Student: Which surface of the target, an EthD family reductase from Catalinimonas, does this nanobody cover?

The target sequence is: MSKVVFIIFRKAGFSHEDCIAELRSDRHISIVSKVKGLNKEILNDVKPNANPNAPDAIGELWFDHDEAMTLAMSSPEMVAANEDASTFLDMEKTYAVMVDEYDNMG

The starting nanobody is: QVQLVQSGGGLVQAGGSLRLSCAASVRDVTLIVMGWYRQAPGKQRELVADIFFDGITKYADSGKGRFTISRDNAKNTVYLQMNRLKPEDTAVYYCHALDMLKFGKRAWGQGTQVTVSS

Predicted starting complex, target first:
Amino acid sequence: MSKVVFIIFRKAGFSHEDCIAELRSDRHISIVSKVKGLNKEILNDVKPNANPNAPDAIGELWFDHDEAMTLAMSSPEMVAANEDASTFLDMEKTYAVMVDEYDNMG
Amino acid sequence: QVQLVQSGGGLVQAGGSLRLSCAASVRDVTLIVMGWYRQAPGKQRELVADIFFDGITKYADSGKGRFTISRDNAKNTVYLQMNRLKPEDTAVYYCHALDMLKFGKRAWGQGTQVTVSS
């Protein structure tokens, strides 16, 4: 399985709680669910902390393999999801990374 | 940080053809959308054509059937073939691109003048 990890920052004028509510909204979820090859979507609501650089959320989109992930991230459905997100996320600060996962205890 | 370098353009008679190209200088990113906008004097910048990394295309009505967009993903280069040009196509044409991993800004090329004489 392959995943892309989103480091998510709220748009100016949104509270943390409003940003999480938008990410969890039926509107946003229904748009993201149209992304082809998506196996699961995980939202990590970042707990309160003193770090001024901490994001509001860490999102995860999971795919069968790297090729499926690259096609999905480069699709019109993903662009539509990003357009919806732009209404409540800071798109200058928000970014994504593709990761390799190592289970050091497994 | 993506830099877009345009080539092509110039003066052509009505009914003629031009081919624009635009190459991204960064090779280690996936550009999810590349394409063109154009701006005639006194007008807002308007979409001409987009092409997605997966090959799906979108065309504005004004150039539909006359303009063809294509891309070479290995080179991050996009091409616009413009056929049966009309004086109304006269504008500055701007290449643009979006990065798969950065969401906040569209990169823009320097612009190229296309002039179609009657």
């Amino acid at each position: 399985m392959s995943k892309v990890v989103f480091i998510i920052f709220r748009k100016a004028g949104f509270s943390h709680e409003d940003c999480i509510a938008e990410l969890r909204s039926d509107r946003h979820i229904s748009i993201v669910s149209k992304v082809k090859g998506l196996n699961k979507e995980i939202l990590n609501d970042v707990k309160p902390n003193a770090n001024p650089n901490a994001p509001d959320a860490i999102g995860e989109l999971w795919f069968d393999h790297d090729e499926a992930m690259t096609l999905a991230m480069s699709s019109p459905e993903m662009v539509a999801a990003n357009e919806d997100a732009s209404t409540f996320l800071d798109m200058e600060k928000t970014y994504a990374v593709m990761v390799d996962e190592y289970d050091n205890m497994g | 940080q993506v830099q877009l370098v345009q080539s092509g353009g110039g003066l052509v008679q009505a009914g003629g053809s031009l081919r624009l190209s635009c190459a991204a200088s960064v090779r280690d990113v996936t550009l999810i959308v590349m394409g063109w906008y154009r701006q005639a004097p006194g007008k807002q910048r308007e979409l001409v054509a987009d092409i997605f990394f997966d090959g799906i295309t979108k065309y504005a009505d004004s150039g539909k059937g006359r303009f063809t967009i294509s891309r070479d993903n290995a080179k991050n280069t996009v091409y616009l073939q413009m056929n049966r040009l009309k004086p109304e196509d006269t504008a500055v044409y701007y290449c643009h691109a979006l990065d798969m991993l950065k969401f906040g800004k569209r990169a823009w090329g320097q612009g190229t003048q296309v002039t179609v004489s009657s």

Tutor: It covers a helical stretch and a neighbouring strand. Its CDR2 lies over the target's Ser75, Pro76 and Val79, while CDR3 reaches Met73 and the region from Met91 to Ala96. Numbering is sequential along each chain, not by an antibody scheme. All structures and outcomes here are model predictions, so experiments might show something different.

Student: What does the nanobody mutation L101Y do in the first round?

Tutor: It scores below the starting design. Leu101 in CDR3 rests against the target's Ala96 and shares a backbone hydrogen bond with it. With tyrosine the complex cannot be placed reliably, perhaps because the ring is too bulky beside that strand. Leucine stays.

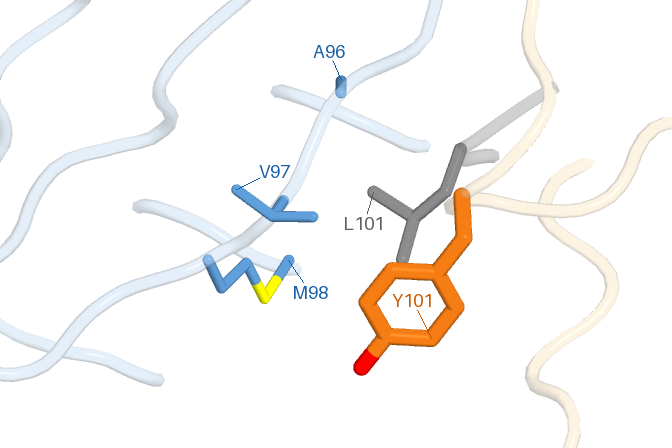
L101Y beside target Ala96, Val97 and Met98, with the old side chain gray, the new one orange and the target's residues blue. The close-ups each come from a single predicted structure, whose polar contacts are dashed; the text counts only contacts that most of the models share.

Student: What about T30M+F52L+I56L?

Tutor: The combination is computed to be unfavorable and is dropped. The nanobody's Phe52 covers target Ser75, Pro76 and Val79, its Ile56 meets Pro76, and its Thr30 has no steady partner. The variant has no dependable binding position, and no single mutation can be blamed.

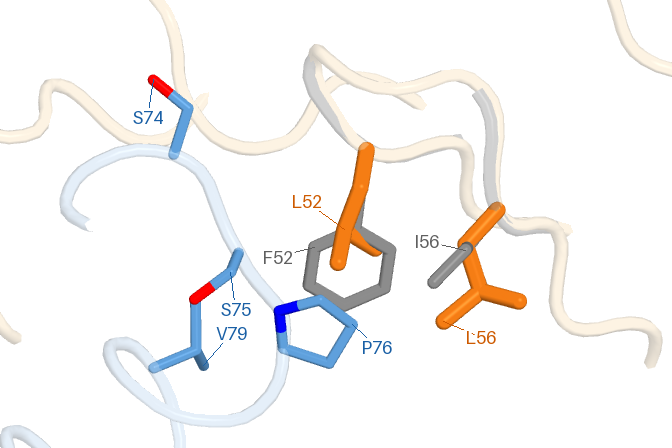
F52L and I56L, laid onto the earlier pose, near target Ser74, Ser75, Pro76 and Val79.

Student: And M100K, in CDR3?

Tutor: This scores below the start, so methionine is kept. Met100 lies against the target's Met73, whereas lysine leaves the docking uncertain. A charged tip plausibly suits that greasy neighbour poorly.

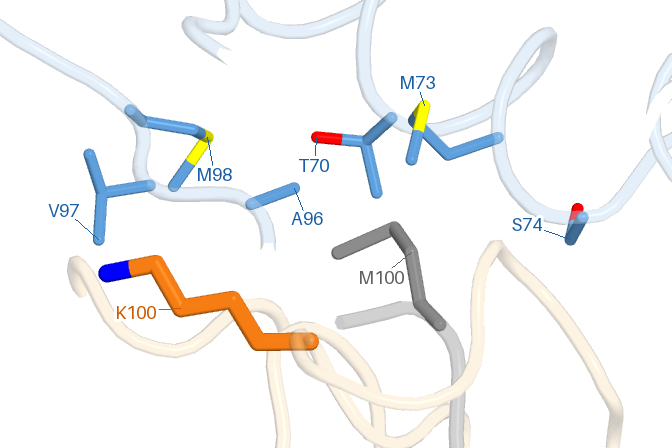
M100K near target Thr70, Met73, Ser74 and Met98.

Student: How does F53G fare in CDR2?

Tutor: It scores far above the start and becomes the current lead. Phe53 only grazes the target's Thr70 and Ser74, but Gly53 forms a backbone-to-backbone hydrogen bond with Ser74. The nanobody's Val33 also gains contact with Ser74, and its Lys58 with Pro76. Removing the ring probably lets the loop settle closer to the helix.

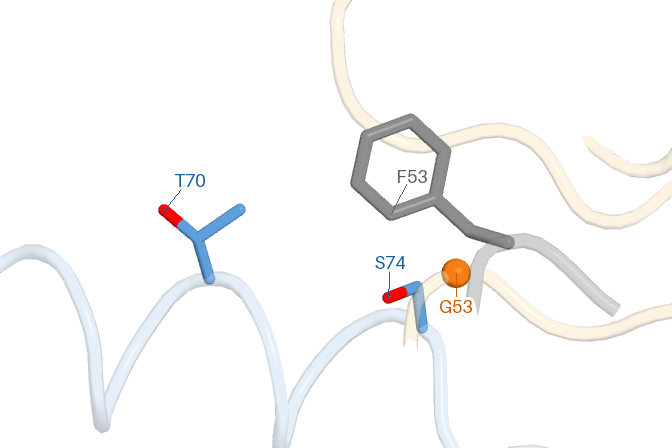
F53G beside target Thr70 and Ser74.

Student: What comes of adding I32Y+L98R+F103P?

Tutor: The set is computed to be favorable, and all three join the current lead. Tyr32 brushes target Ser74, where isoleucine has no steady contact by this stage. Arg98 trades leucine's contact with target Val79 for a salt bridge to Glu83. Pro103 keeps target Met91 and Thr94 but gives up phenylalanine's reach to Phe6, Asn82 and Leu89.

Elsewhere, the nanobody's Thr30 gains a hydrogen bond to Ser74 and Met100 reaches Asn82, while Leu31 loses target Met98 and Phe52 loses Val79. The credit cannot be divided among the mutations.

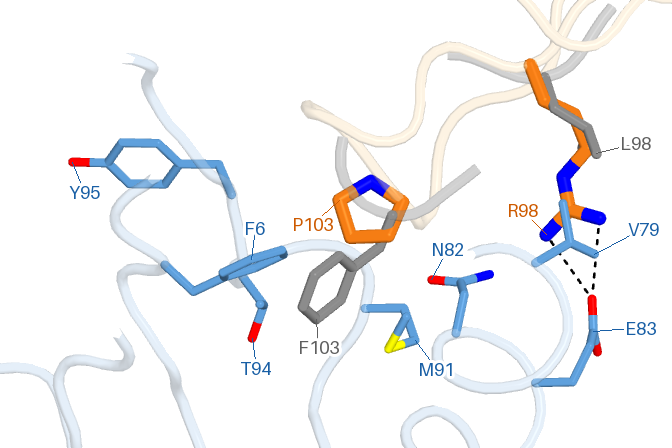
F103P and L98R with target Phe6, Val79, Asn82, Glu83, Met91 and Thr94.

Student: Where does D54F+I56E land?

Tutor: Above the current lead, which it replaces. Asp54 hardly reaches the target's Leu71, whereas Phe54 spreads across Lys36, Leu71, Ala72 and Ser75. Glu56 turns isoleucine's faint touch on target Pro76 into a full contact and forms a salt bridge with Lys36, though it sits near the like charge of Glu77. The nanobody's Thr30 now meets Leu71, and Leu31 and Phe52 recover their lost contacts. Either mutation, or both, could be responsible.

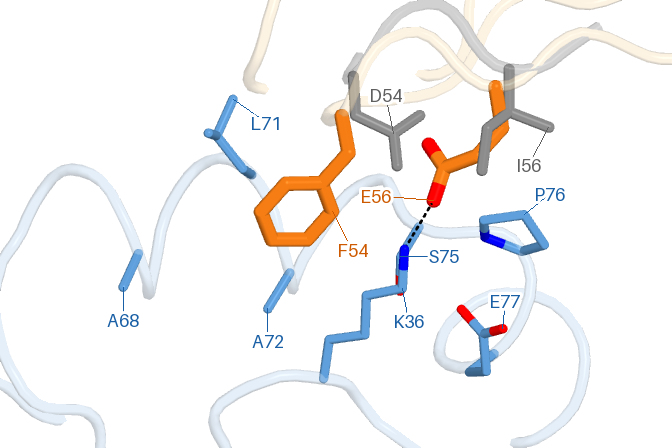
D54F and I56E near target Lys36, Leu71, Ala72, Ser75, Pro76 and Glu77.

Student: What happens with F52Y?

Tutor: It scores level with the current lead, and phenylalanine stays. Both rings cover target Ser74, Ser75, Pro76 and Val79, so the hydroxyl appears tolerated without adding anything.

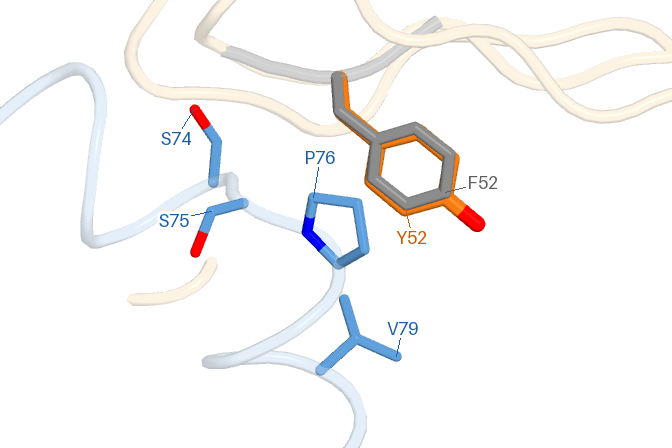
F52Y against target Ser74, Ser75, Pro76 and Val79.

Student: And L31H+Y32F, in CDR1?

Tutor: That pair is computed to be unfavorable and is set aside. Leu31 nestles against target Thr70 and Met98, while histidine only skims Ser74 and Met98. Position 32 brushes Ser74 with either ring. The nanobody's Thr30 also loses Leu71, and Met100 loses Asn82. Losing leucine's nonpolar fit is a plausible cause, but this round does not isolate it.

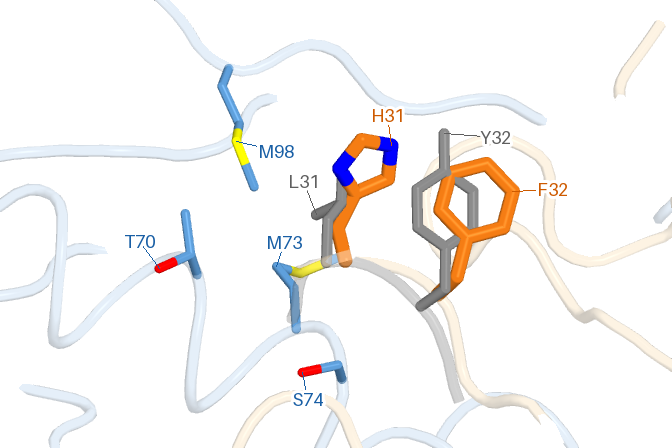
L31H and Y32F near target Thr70, Met73, Ser74 and Met98.

Student: What is the result for G53L?

Tutor: It scores far below the current lead, so glycine remains. Leucine touches target Thr70 and Ser74, but glycine's hydrogen bonds to Ser74 disappear. The nanobody's Phe54 loses Lys36 and Ala72, and Thr30 loses Leu71. Contacts gained in CDR3, Arg98 with Glu83 and Pro103 with Asn82, do not compensate. As with phenylalanine, a bulky side chain seems to hold the backbone away.

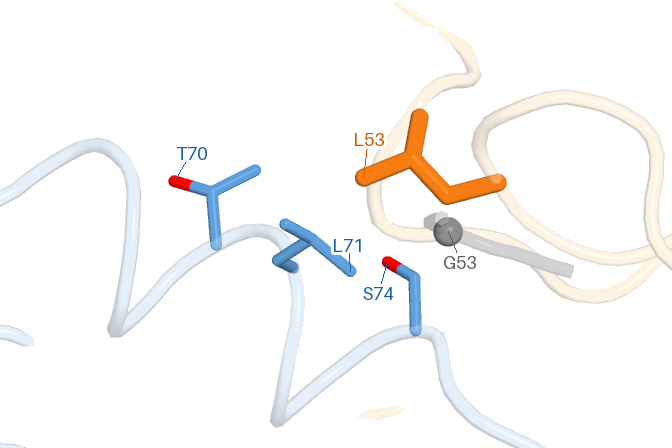
G53L beside target Thr70, Leu71 and Ser74.

Student: How about E56L?

Tutor: The mutation is computed to be strongly unfavorable, and glutamate is retained. Leucine still meets target Pro76 and avoids the repulsion from Glu77, but cannot pair with Lys36. The nanobody's Thr30, Leu31 and Phe54 also lose contacts, although Val33 reaches Val79 and Pro103 hydrogen bonds to Asn82. This suggests that nonpolar contact alone serves this spot less well than an acidic group.

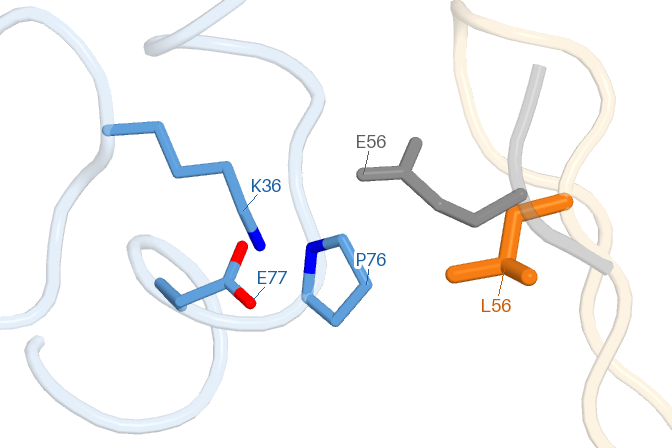
E56L near target Lys36, Pro76 and Glu77.

Student: What does L31M+V33S+G53R give?

Tutor: A design that scores far below the current lead and is discarded. Met31 loses leucine's hold on target Thr70 and Met98, and Ser33 loses valine's on Ser74. Arg53 leans on Ser74 without glycine's hydrogen bonds. The nanobody's Thr30, Phe52 and Phe54 shed contacts too, while Pro103 gains Asn82. Crowding at 53 would fit the earlier rounds, though the other mutations may contribute.

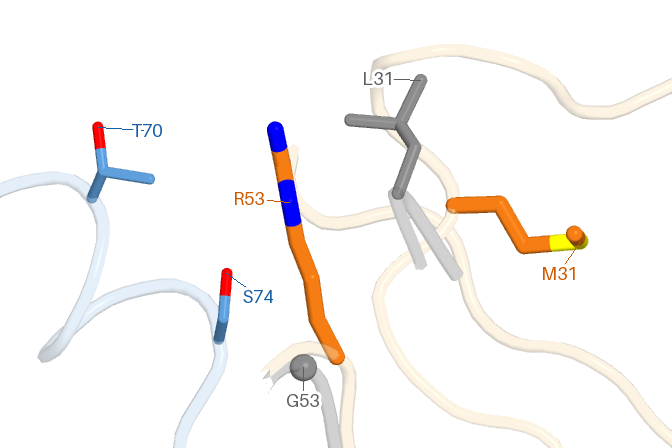
L31M and G53R near target Thr70 and Ser74, with the old binder laid onto the new pose.

Student: And V33M+G53H+F54Y?

Tutor: These are computed to be highly unfavorable together, and none is kept. In the current lead, Val33 and Gly53 both meet target Ser74, with Phe54 alongside over Leu71 and Ala72. Enlarging all three leaves no trustworthy arrangement of the complex, so overcrowding is only an inference.

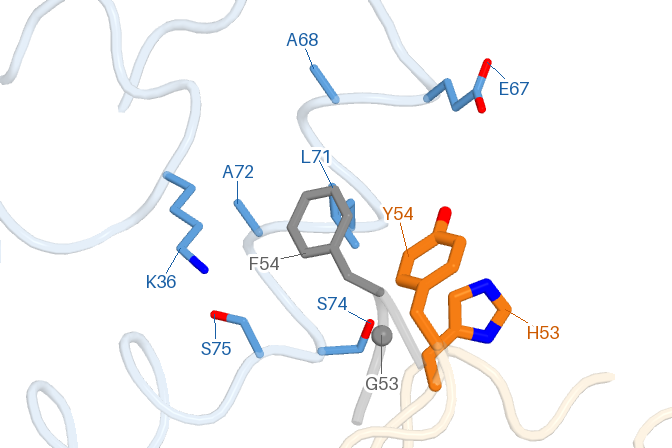
F54Y and G53H near target Lys36, Leu71, Ala72, Ser74 and Ser75.

Student: What about F54G alone?

Tutor: It scores about the same as the current lead, which keeps Phe54. Glycine gives up the ring's broad contact and merely grazes target Leu71 and Ser74. The nanobody's Thr30 loses Leu71, Leu31 loses Met98, and even Glu56 loses its salt bridge to Lys36. The contacts do not explain this result. The ring seems dispensable, and that salt bridge may not be the whole reason glutamate suits position 56.

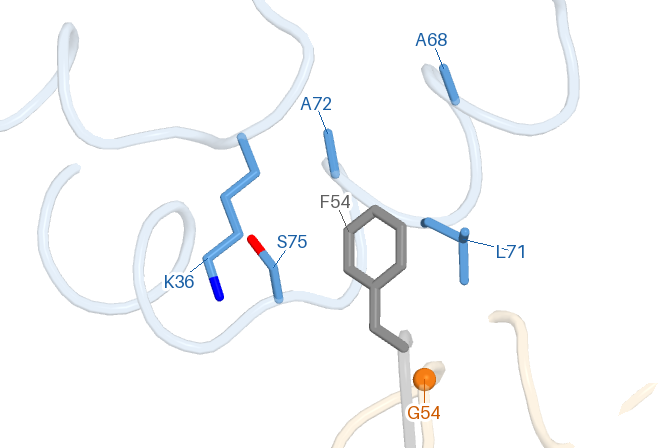
F54G near target Lys36, Leu71, Ala72 and Ser75.

Student: How does T30V+L31N+F52L compare?

Tutor: It scores far below the current lead and is not adopted. Thr30 and Leu31 normally engage target Thr70, Leu71, Ser74 and Met98, and Phe52 spans the patch around Pro76. The variant's placement is too uncertain to read new contacts. Both designs carrying Leu52 lose out, but each has other mutations.

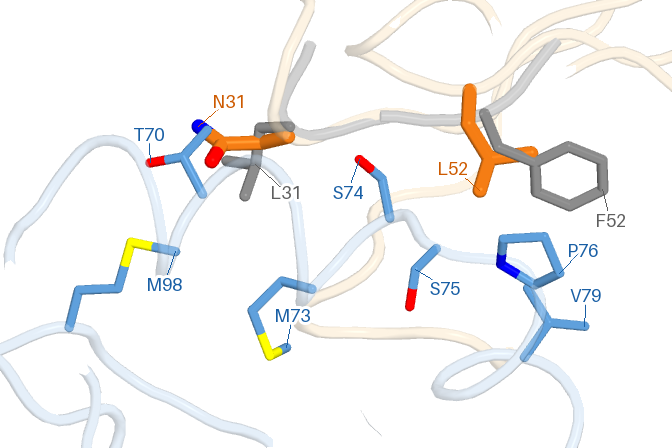
F52L and L31N, laid onto the earlier pose, near target Thr70, Ser74, Pro76, Val79 and Met98.

Student: What do the predictions say of T30S+E56Y?

Tutor: The pair is computed to be strongly unfavorable, so the current lead stands. Ser30 preserves threonine's hydrogen bond to target Ser74 but not its contact with Leu71. Tyr56 keeps target Pro76 without the salt bridge to Lys36. The nanobody's Met100 loses Asn82, while Val33, Arg98 and Pro103 gain contacts. The result echoes E56L, though serine may share the blame.

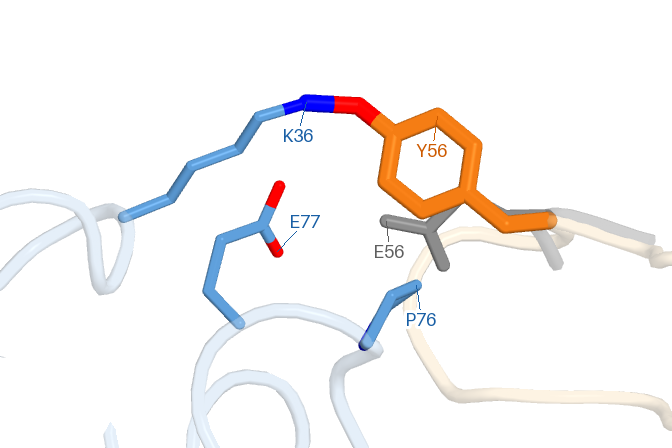
E56Y near target Lys36, Pro76 and Glu77.

Student: And P103Y?

Tutor: The effect is computed to be about neutral, and proline stays. Both residues lie against target Met91 and Thr94, although with tyrosine the nanobody's Met100 loses Asn82. This position appears to accept quite different shapes.

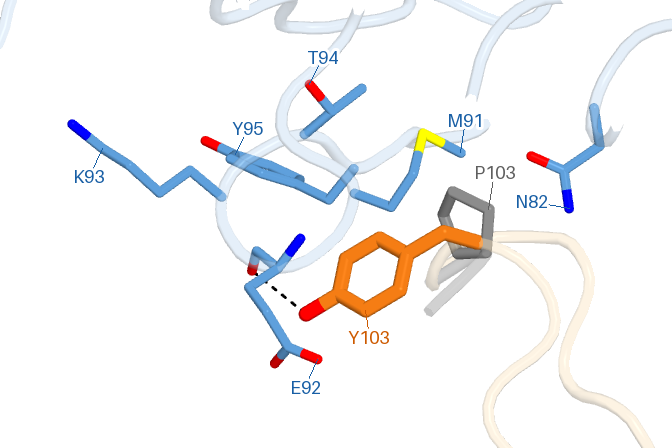
P103Y near target Asn82, Met91 and Thr94.

Student: Which design comes out best overall?

Tutor: The one carrying I32Y+F53G+D54F+I56E+L98R+F103P. It scores far above the start, and its interface is predicted with confidence.

Its sequence is: QVQLVQSGGGLVQAGGSLRLSCAASVRDVTLYVMGWYRQAPGKQRELVADIFGFGETKYADSGKGRFTISRDNAKNTVYLQMNRLKPEDTAVYYCHARDMLKPGKRAWGQGTQVTVSS

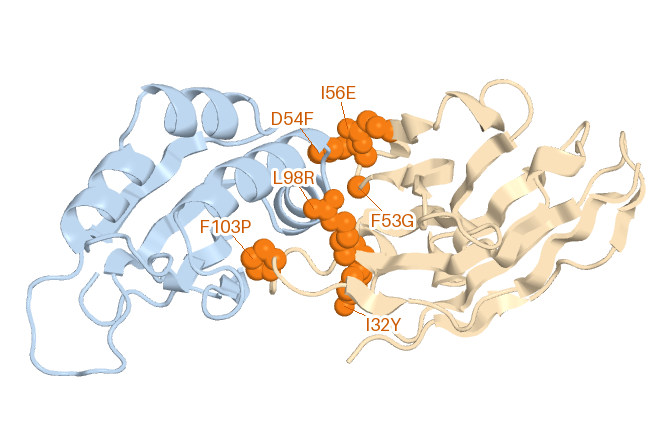
The final complex, with the target pale blue, the binder pale orange and side chains that differ from the start as orange spheres.

Student: So what does this target want from a binder?

Tutor: The predictions favor a close backbone approach to the target's Ser74, with glycine at nanobody position 53 and Thr30 and Val33 nearby. They favor glutamate at 56, facing target Lys36 and Pro76, and accept phenylalanine or tyrosine at 52 over Pro76 and Val79.

Nonpolar side chains suit the rest: Met100 against target Met73, Met78 and Val79, Leu101 along the strand at Ala96, and probably Leu31 by Thr70 and Met98. Positions 54 and 103 look more forgiving. Arg98 ends up against target Val79, and its salt bridge to Glu83 comes and goes, so it is no sure anchor.

The changes to avoid, on these predictions, are bulk at 53, leucine or probably tyrosine in place of Glu56, lysine at 100 and tyrosine at 101.